The target was a carboxypeptidase regulatory-like domain-containing protein from Hymenobacter, and the sequence used may be one domain of it. Binding in this document, like every structure described, was computed by a prediction model; none of it was measured in an assay.

Target sequence: MLLSVAGFVSCNSERVTSSPSSLRGQEEVRFRAAPGSAPVLVGRVQVVDEAGRFPVAKALVSIDGQAHYTDAFGAYRVPVAPGKHQVVVEHTGMRPARTTVKVEPGDSVQVTFYLRHND

The site lay mostly on strands and the loops joining them. Its apolar surface came from V47, F54, P55, A57, A72, F73 and M94. Around these sat positive charges at R44, R53 and K58, and negative ones at D49, E50 and D71, with H117 at one edge. A binder therefore had greasy patches to cover and charges of both signs to answer.

The binder was a helical minibinder of 90 residues, whose helices 2 and 3 and the loop between them faced the target. Each trial below was made from the best design so far and compared with it.

Starting binder sequence: QSAFSKLFLGSGGADESGVVLFLEIMEDLVEESKRNGVSDEEFREVATQTTKYYKRIYPKAIRKYEPEIKKELAKLSPRVLEIFESVMSQ

Computed backbone of the complex, before any changes:
Amino acid sequence: MLLSVAGFVSCNSERVTSSPSSLRGQEEVRFRAAPGSAPVLVGRVQVVDEAGRFPVAKALVSIDGQAHYTDAFGAYRVPVAPGKHQVVVEHTGMRPARTTVKVEPGDSVQVTFYLRHND
Amino acid sequence: QSAFSKLFLGSGGADESGVVLFLEIMEDLVEESKRNGVSDEEFREVATQTTKYYKRIYPKAIRKYEPEIKKELAKLSPRVLEIFESVMSQ
């Protein structure tokens, strides 16, 4: 499990409207996959600045080198096998985020990324 | 390619491209909410935050093309027009 050094927040749930602009990195929440369903990586991509958090539509979410894109709500949902997965999140004008997500058998993972603008 | 790019007789500078991207995202919000059964609360929140973000990042273009934006949003949905007008009034 990757941990952000500065601004780390142990988040129990996804929040869209109440987060302070100090959030950095990503938040991971594991949950039990539905019986008979494949595990998923699911989440949101948001950009964070001094004004708050804003959804990032059409962000590139590369999982093990395969391209996926956030929808208009900044959301993505990708079925994955159990194991470690390399996730890279990119959008024009923003700093890329990279993490490794371990998916246990029978579990899914919610990962929300908080990007920042390039300097 | 979006039909919105024709509003500016082809591509403009970065500012006009920001307006086109904004309109494309709002169109997708409306269509995806119909398909996926998104709650009214989530739709309103995301549309509001998207509008606030684009108003802040492309402030001159959003104000310059405000009449055209309103016209296109009205075609998409009265809800997104109302949300846009609310954000612009702040």

Trial 1 was V46Y. Basically, the edit pushed predicted binding downward, and by a large margin, so the starting design was kept. V46, on helix 3 of the binder, had rested against the target's F73. With Y46 the model settled on no reliable placement, so no new contacts could be read. The likely problem was size, a large ring replacing a small side chain.

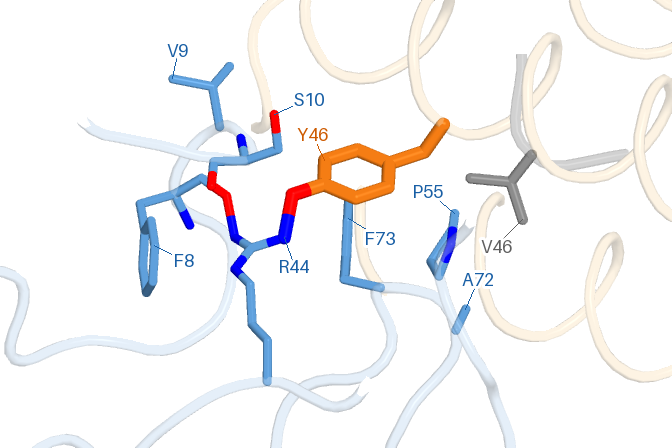
V46Y on the binder, with the old side chain in gray, the new one in orange and target residues including R44, P55 and F73 in blue. The close-ups each come from a single predicted structure, whose polar contacts are dashed; the discussion ignores those that don't recur across predictions.

Trial 2 was E42D. Carrying this edit, the binder formed a predicted interaction with the target far weaker than that of the best design so far, which stayed in place. E42, on helix 3, had paired its negative charge with the target's R44 and lain against F73. D42 kept both contacts in the model, while E32 of the binder lost its packing on A72. Those contacts hardly explain so large a drop; the shorter acid may simply have reached R44 less comfortably.

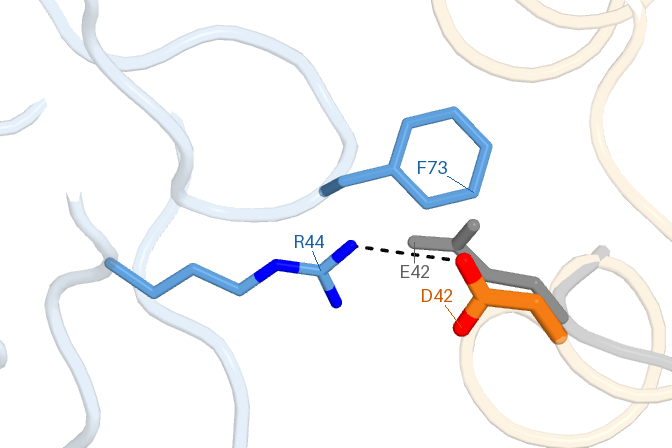
E42D on the binder, beside R44 and F73 of the target.

Trial 3 was E32Y. Its entry listed the predicted effect on binding as strongly unfavorable, and the edit was dropped. E32, on helix 2, had used its side chain to hydrogen-bond the backbone of the target's A72 and had also touched that residue, despite sitting near the like charge of D71. Y32 gave no trustworthy pose. An inference is that the bulky ring could not stand in for the slim, charged acid.

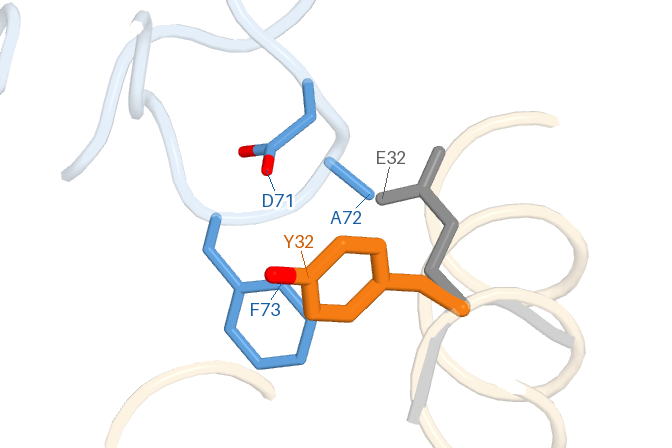
E32Y on the binder, laid onto the earlier design's pose, near D71, A72 and F73 of the target.

Trial 4 was F43L + E45D. As a result of the pair, predicted affinity toward the target was lost, plainly though not drastically, and the best design so far was unchanged. On helix 3, F43 had only grazed the target's F73, and L43 did the same. Position 45 had no lasting contact before or after. The contacts do not explain the loss, and the two edits cannot be told apart.

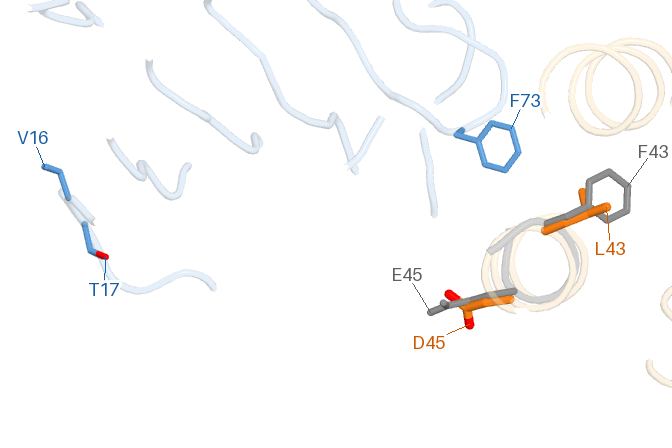
F43L + E45D on the binder, with V16, T17 and F73 of the target.

Trial 5 was I25T + E42D. Basically, the pair pushed predicted binding sharply downward, and neither edit was carried forward. I25, on helix 2, had covered the target's A57, while E42 had held R44 and F73. No dependable pose emerged for the variant. E42D had already been costly alone in trial 2, so the share due to I25T, which swapped an apolar side chain for a smaller, more polar one, stayed unknown.

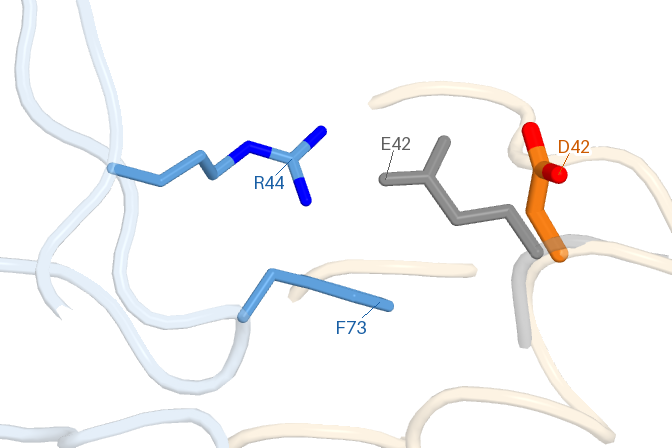
E42D from the trial 5 pair, laid onto the earlier design's pose, beside R44 and F73 of the target.

Trial 6 was Q49N. Carrying it, the binder formed a predicted interaction much weaker than that of the best design so far, which was retained. Q49, on helix 3, had lain against the target's P55. N49 has the same amide on a shorter side chain, and the model found no convincing placement for it. Lost reach toward P55 is the plausible reason.

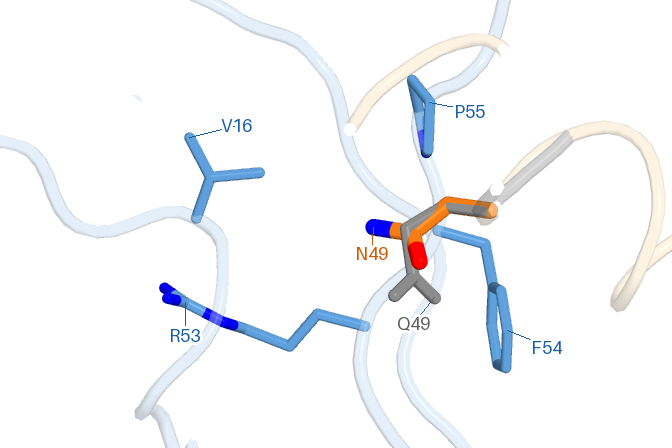
Q49N on the binder, laid onto the earlier design's pose, near R53, F54 and P55 of the target.

Trial 7 was E32D + Y53F. The entry for the pair listed its predicted effect as heavily unfavorable, and the previous best stood. E32 had bonded to the backbone of the target's A72. Y53, on helix 3, had covered V47 and F54 and both touched and hydrogen-bonded H117. The variant had no reliable pose. Y53F removes a hydroxyl and E32D shortens an acid; either could have hurt, and the trial does not separate them.

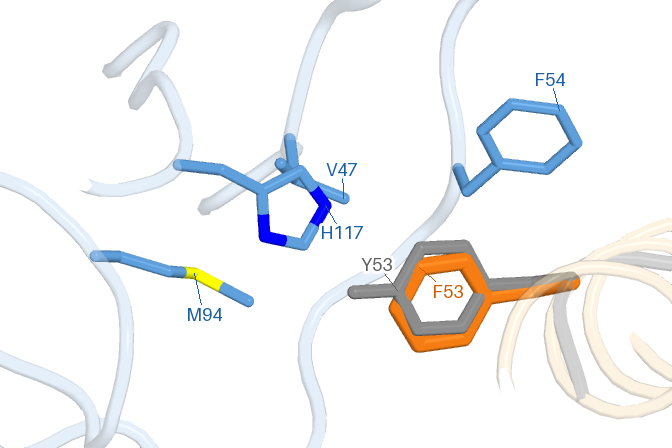
Y53F from the trial 7 pair, laid onto the earlier design's pose, near V47, F54, M94 and H117 of the target.

Trial 8 was V46I. As a result of this edit, predicted affinity was lost, by a plain margin, and V46 was kept. V46 had touched only F73 of the target; I46 reached both F73 and P55. More contact did not bring stronger predicted binding. As with V46Y, the added bulk may have fitted poorly here.

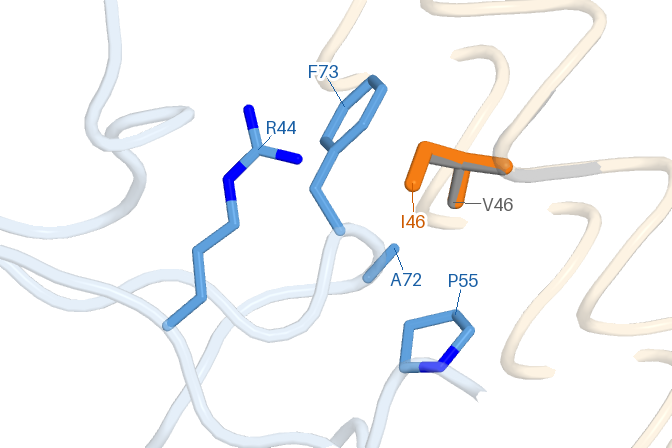
V46I on the binder, with the old binder laid onto the new pose, near R44, P55, A72 and F73 of the target.

Trial 9 was K52I + R56H. Basically, the pair pushed predicted binding upward, plainly, and both edits were carried forward. On helix 3, K52 had only brushed the target's F54, whereas I52 packed against it. R56 had formed a salt bridge with D49 and lain on A51 and F54; H56 kept a hydrogen bond to D49 and the contact with A51. E24 of the binder also gained a salt bridge with K58. Apolar I52 suits aromatic F54, which may have helped, but the pair was never split.

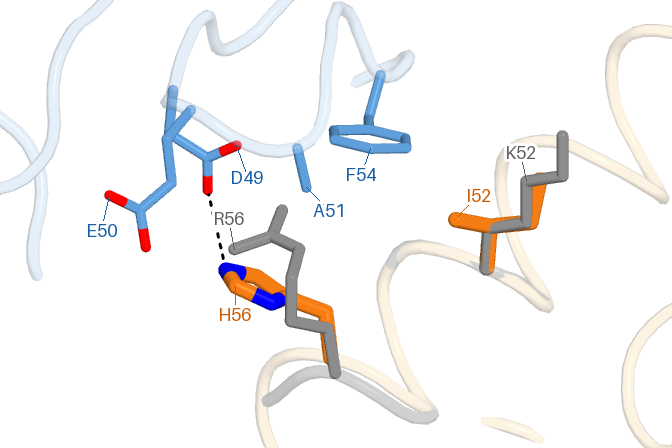
K52I + R56H on the binder, with the old binder laid onto the new pose, near D49, E50, A51 and F54 of the target.

Trial 10 was L29F + E42Y. Carrying the pair, the binder formed a predicted interaction far weaker than that of the best design so far, which remained the one from trial 9. L29, on helix 2, had covered the target's A72 and F73. E42 had paired with R44 and touched A6. The variant gave no dependable pose. Tyrosine cannot supply the negative charge that faced R44, a likely cost, though L29F may have contributed.

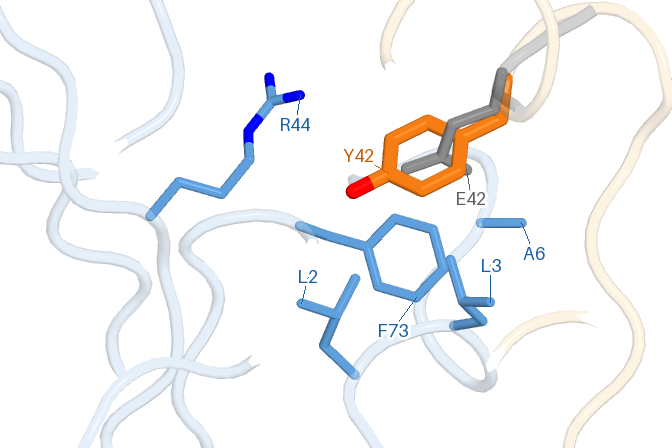
E42Y from the trial 10 pair, near L2, L3, A6, R44 and F73 of the target.

Trial 11 was L29V + E68M. The entry listed the predicted effect on binding as essentially null, and neither edit was adopted. V29 still lay against the target's A72 and F73, as L29 had. Position 68, on helix 4, had no steady contact with either residue. The preserved apolar contact at 29 fits the unchanged result.

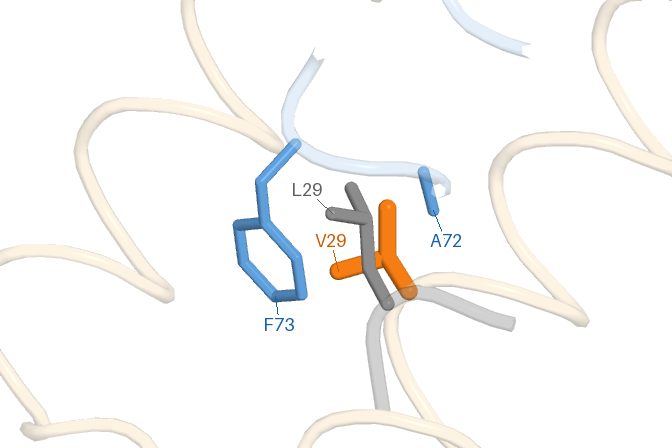
L29V from the trial 11 pair, beside A72 and F73 of the target.

Trial 12 was V46Y, now on the trial 9 design. As a result of the edit, predicted affinity was lost, plainly, and V46 stayed. This time a pose could be read: Y46 hydrogen-bonded the target's R44 and lay on P55 and F73. Elsewhere on the binder, L21 came to rest on K58 while E24 lost its salt bridge there. The new contacts did not pay off, again consistent with too much bulk at 46.

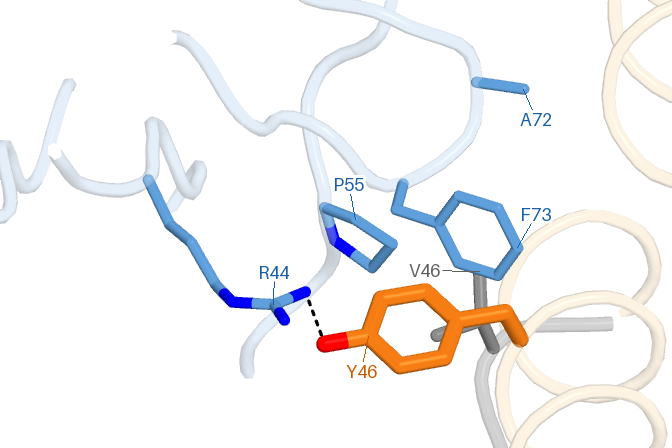
V46Y on the trial 9 design, near R44, P55, A72 and F73 of the target.

Trial 13 was V38K. Basically, the edit pushed predicted binding nowhere, and V38 was retained. In the loop between helices 2 and 3, V38 had lain on the target's F73. K38 still did, although its positive charge now sat near that of R44. The surviving contact with F73 may have offset this awkward pairing.

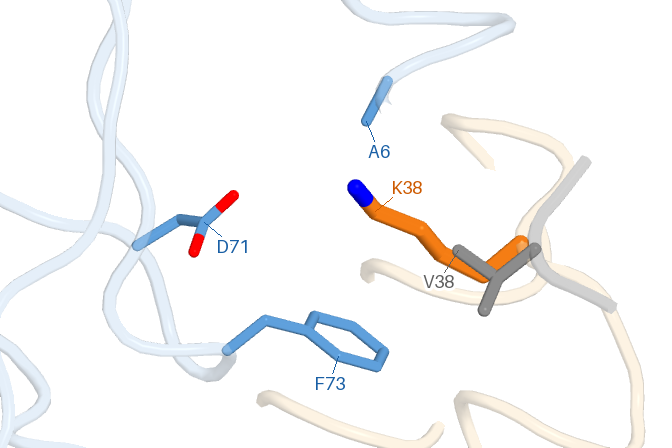
V38K on the binder, near A6, D71 and F73 of the target.

Trial 14 was Q49T. Carrying it, the binder formed a predicted interaction much weaker than that of the best design so far, and the edit was discarded. Where Q49 had packed on the target's P55, T49 only grazed P55 and F54. L21 gained contact with K58 as E24 lost its salt bridge. Threonine, like asparagine in trial 6, was probably too short to cover this patch.

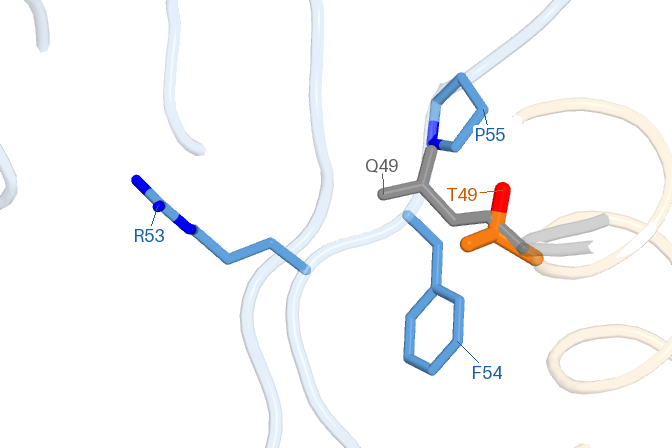
Q49T on the binder, near R53, F54 and P55 of the target.

Trial 15 was I25Y + Y53F. The entry listed the predicted effect as strongly unfavorable, and the trial 9 design stood. I25 had covered the target's A57, and Y53 had met V47, F54 and H117, with a hydrogen bond to the last. No reliable pose was obtained. Losing the hydroxyl at 53 and adding a ring at 25 are both plausible causes, not separable here.

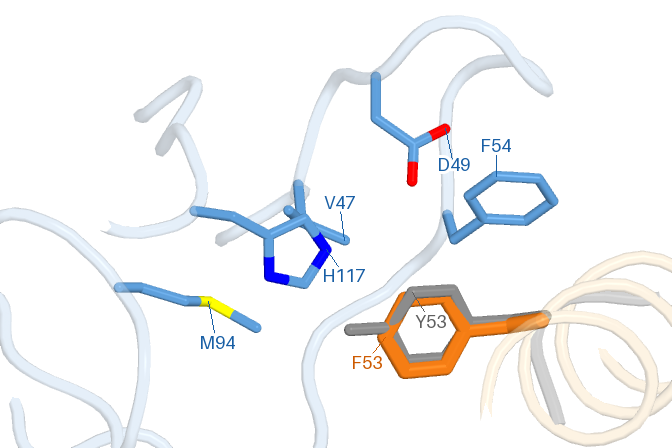
Y53F from the trial 15 pair, laid onto the earlier design's pose, near V47, D49, F54, M94 and H117 of the target.

Trial 16 was Q49L. As a result of this edit, predicted affinity was gained, by a plain margin, and L49 was carried forward. Q49 had packed on the target's P55 alone; L49 covered both P55 and F54. L21 again took up K58 while E24 let it go, the same exchange seen with the much weaker Q49T, so that shift is a poor explanation. An apolar side chain long enough to cover F54 and P55 is a better one.

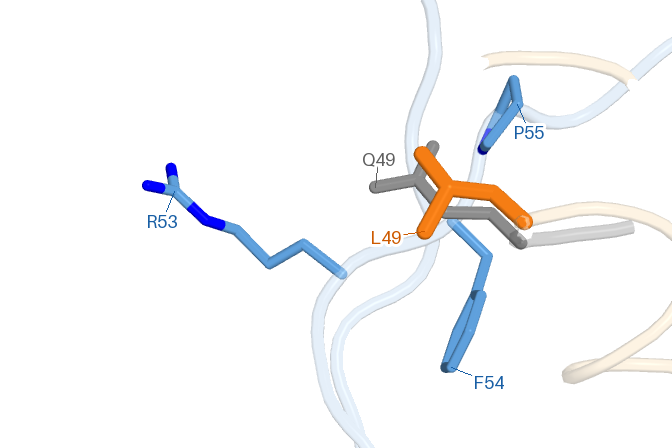
Q49L on the binder, near R53, F54 and P55 of the target.

Trial 17 was F43P + H56M. Basically, the pair left predicted binding about where it was, and the trial 16 design was kept. P43 packed on the target's F73, which F43 had only grazed, while V38 lost its contact there. H56 had touched E50 and A51; M56 touched D49 instead. E32 also came against D71. Gains and losses may have balanced.

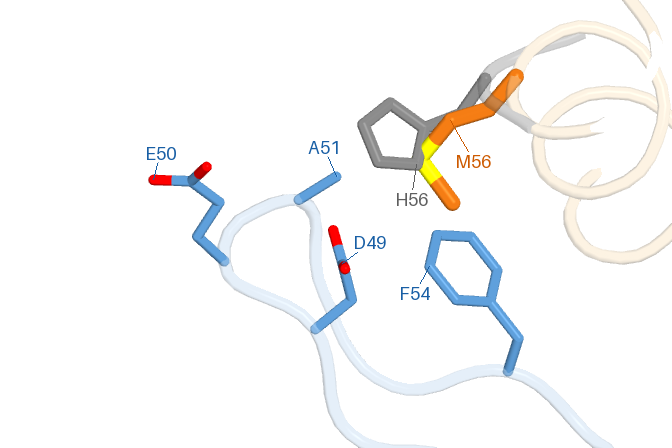
H56M from the trial 17 pair, near D49, E50, A51 and F54 of the target.

Trial 18 was D15N. Carrying it, the binder formed a predicted interaction that matched that of the best design so far, and D15 was kept. This helix 2 residue had no steady contact with the target in either form, which fits the lack of effect.

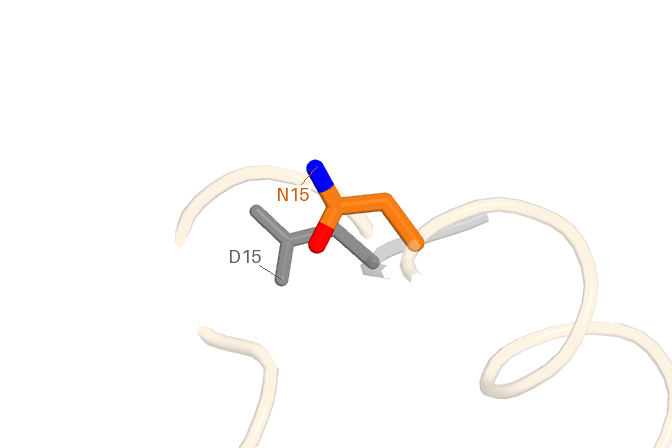
D15N on the binder, with no target residue close enough to be drawn.

The overall best was thus the trial 16 design, which combined K52I, R56H and Q49L and was predicted to bind far better than the start.

Final binder sequence: QSAFSKLFLGSGGADESGVVLFLEIMEDLVEESKRNGVSDEEFREVATLTTIYYKHIYPKAIRKYEPEIKKELAKLSPRVLEIFESVMSQ

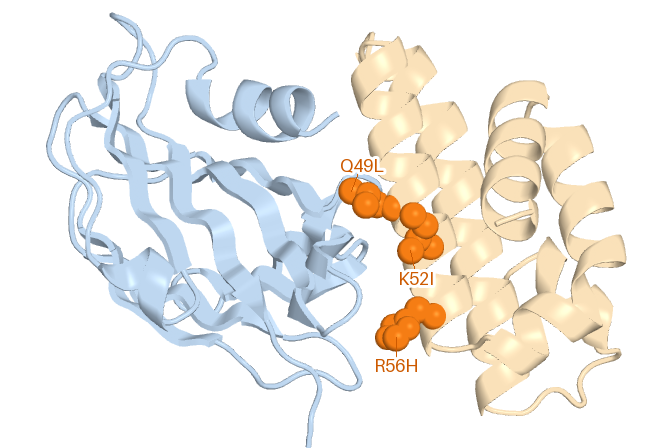
The whole final complex, with the target in pale blue, the binder in pale orange and the side chains that differ from the start as orange spheres.

Taken together, the predictions favored a binder that laid apolar side chains over F54, P55 and F73 and kept well-placed acids beside the target's positive charges. Position 49 gave the clearest lesson: leucine was preferred to glutamine, while the shorter asparagine and threonine were heavily penalized. Position 52 appeared to suit isoleucine against F54, though it was tested only together with R56H. Position 46 called for a small apolar residue, since both isoleucine and tyrosine cost predicted binding even when they added contacts.

At 42, glutamate facing R44 was worth keeping; even aspartate did badly alone. At 32, glutamate bonded to the backbone of A72 and tyrosine was a poor substitute, while aspartate was tried only in a pair. Y53, with its hydrogen bond to H117, probably deserves keeping, but Y53F never appeared alone. The same caution covers I25 over A57. D28, which formed a salt bridge with K58, was never varied.

Other positions were more forgiving. Valine could replace leucine at 29, in a pair, and lysine could replace valine at 38, without a predicted change. What the predictions advised against was shortening side chains at 42 and 49, adding bulk at 46, and assuming that an extra contact means stronger binding.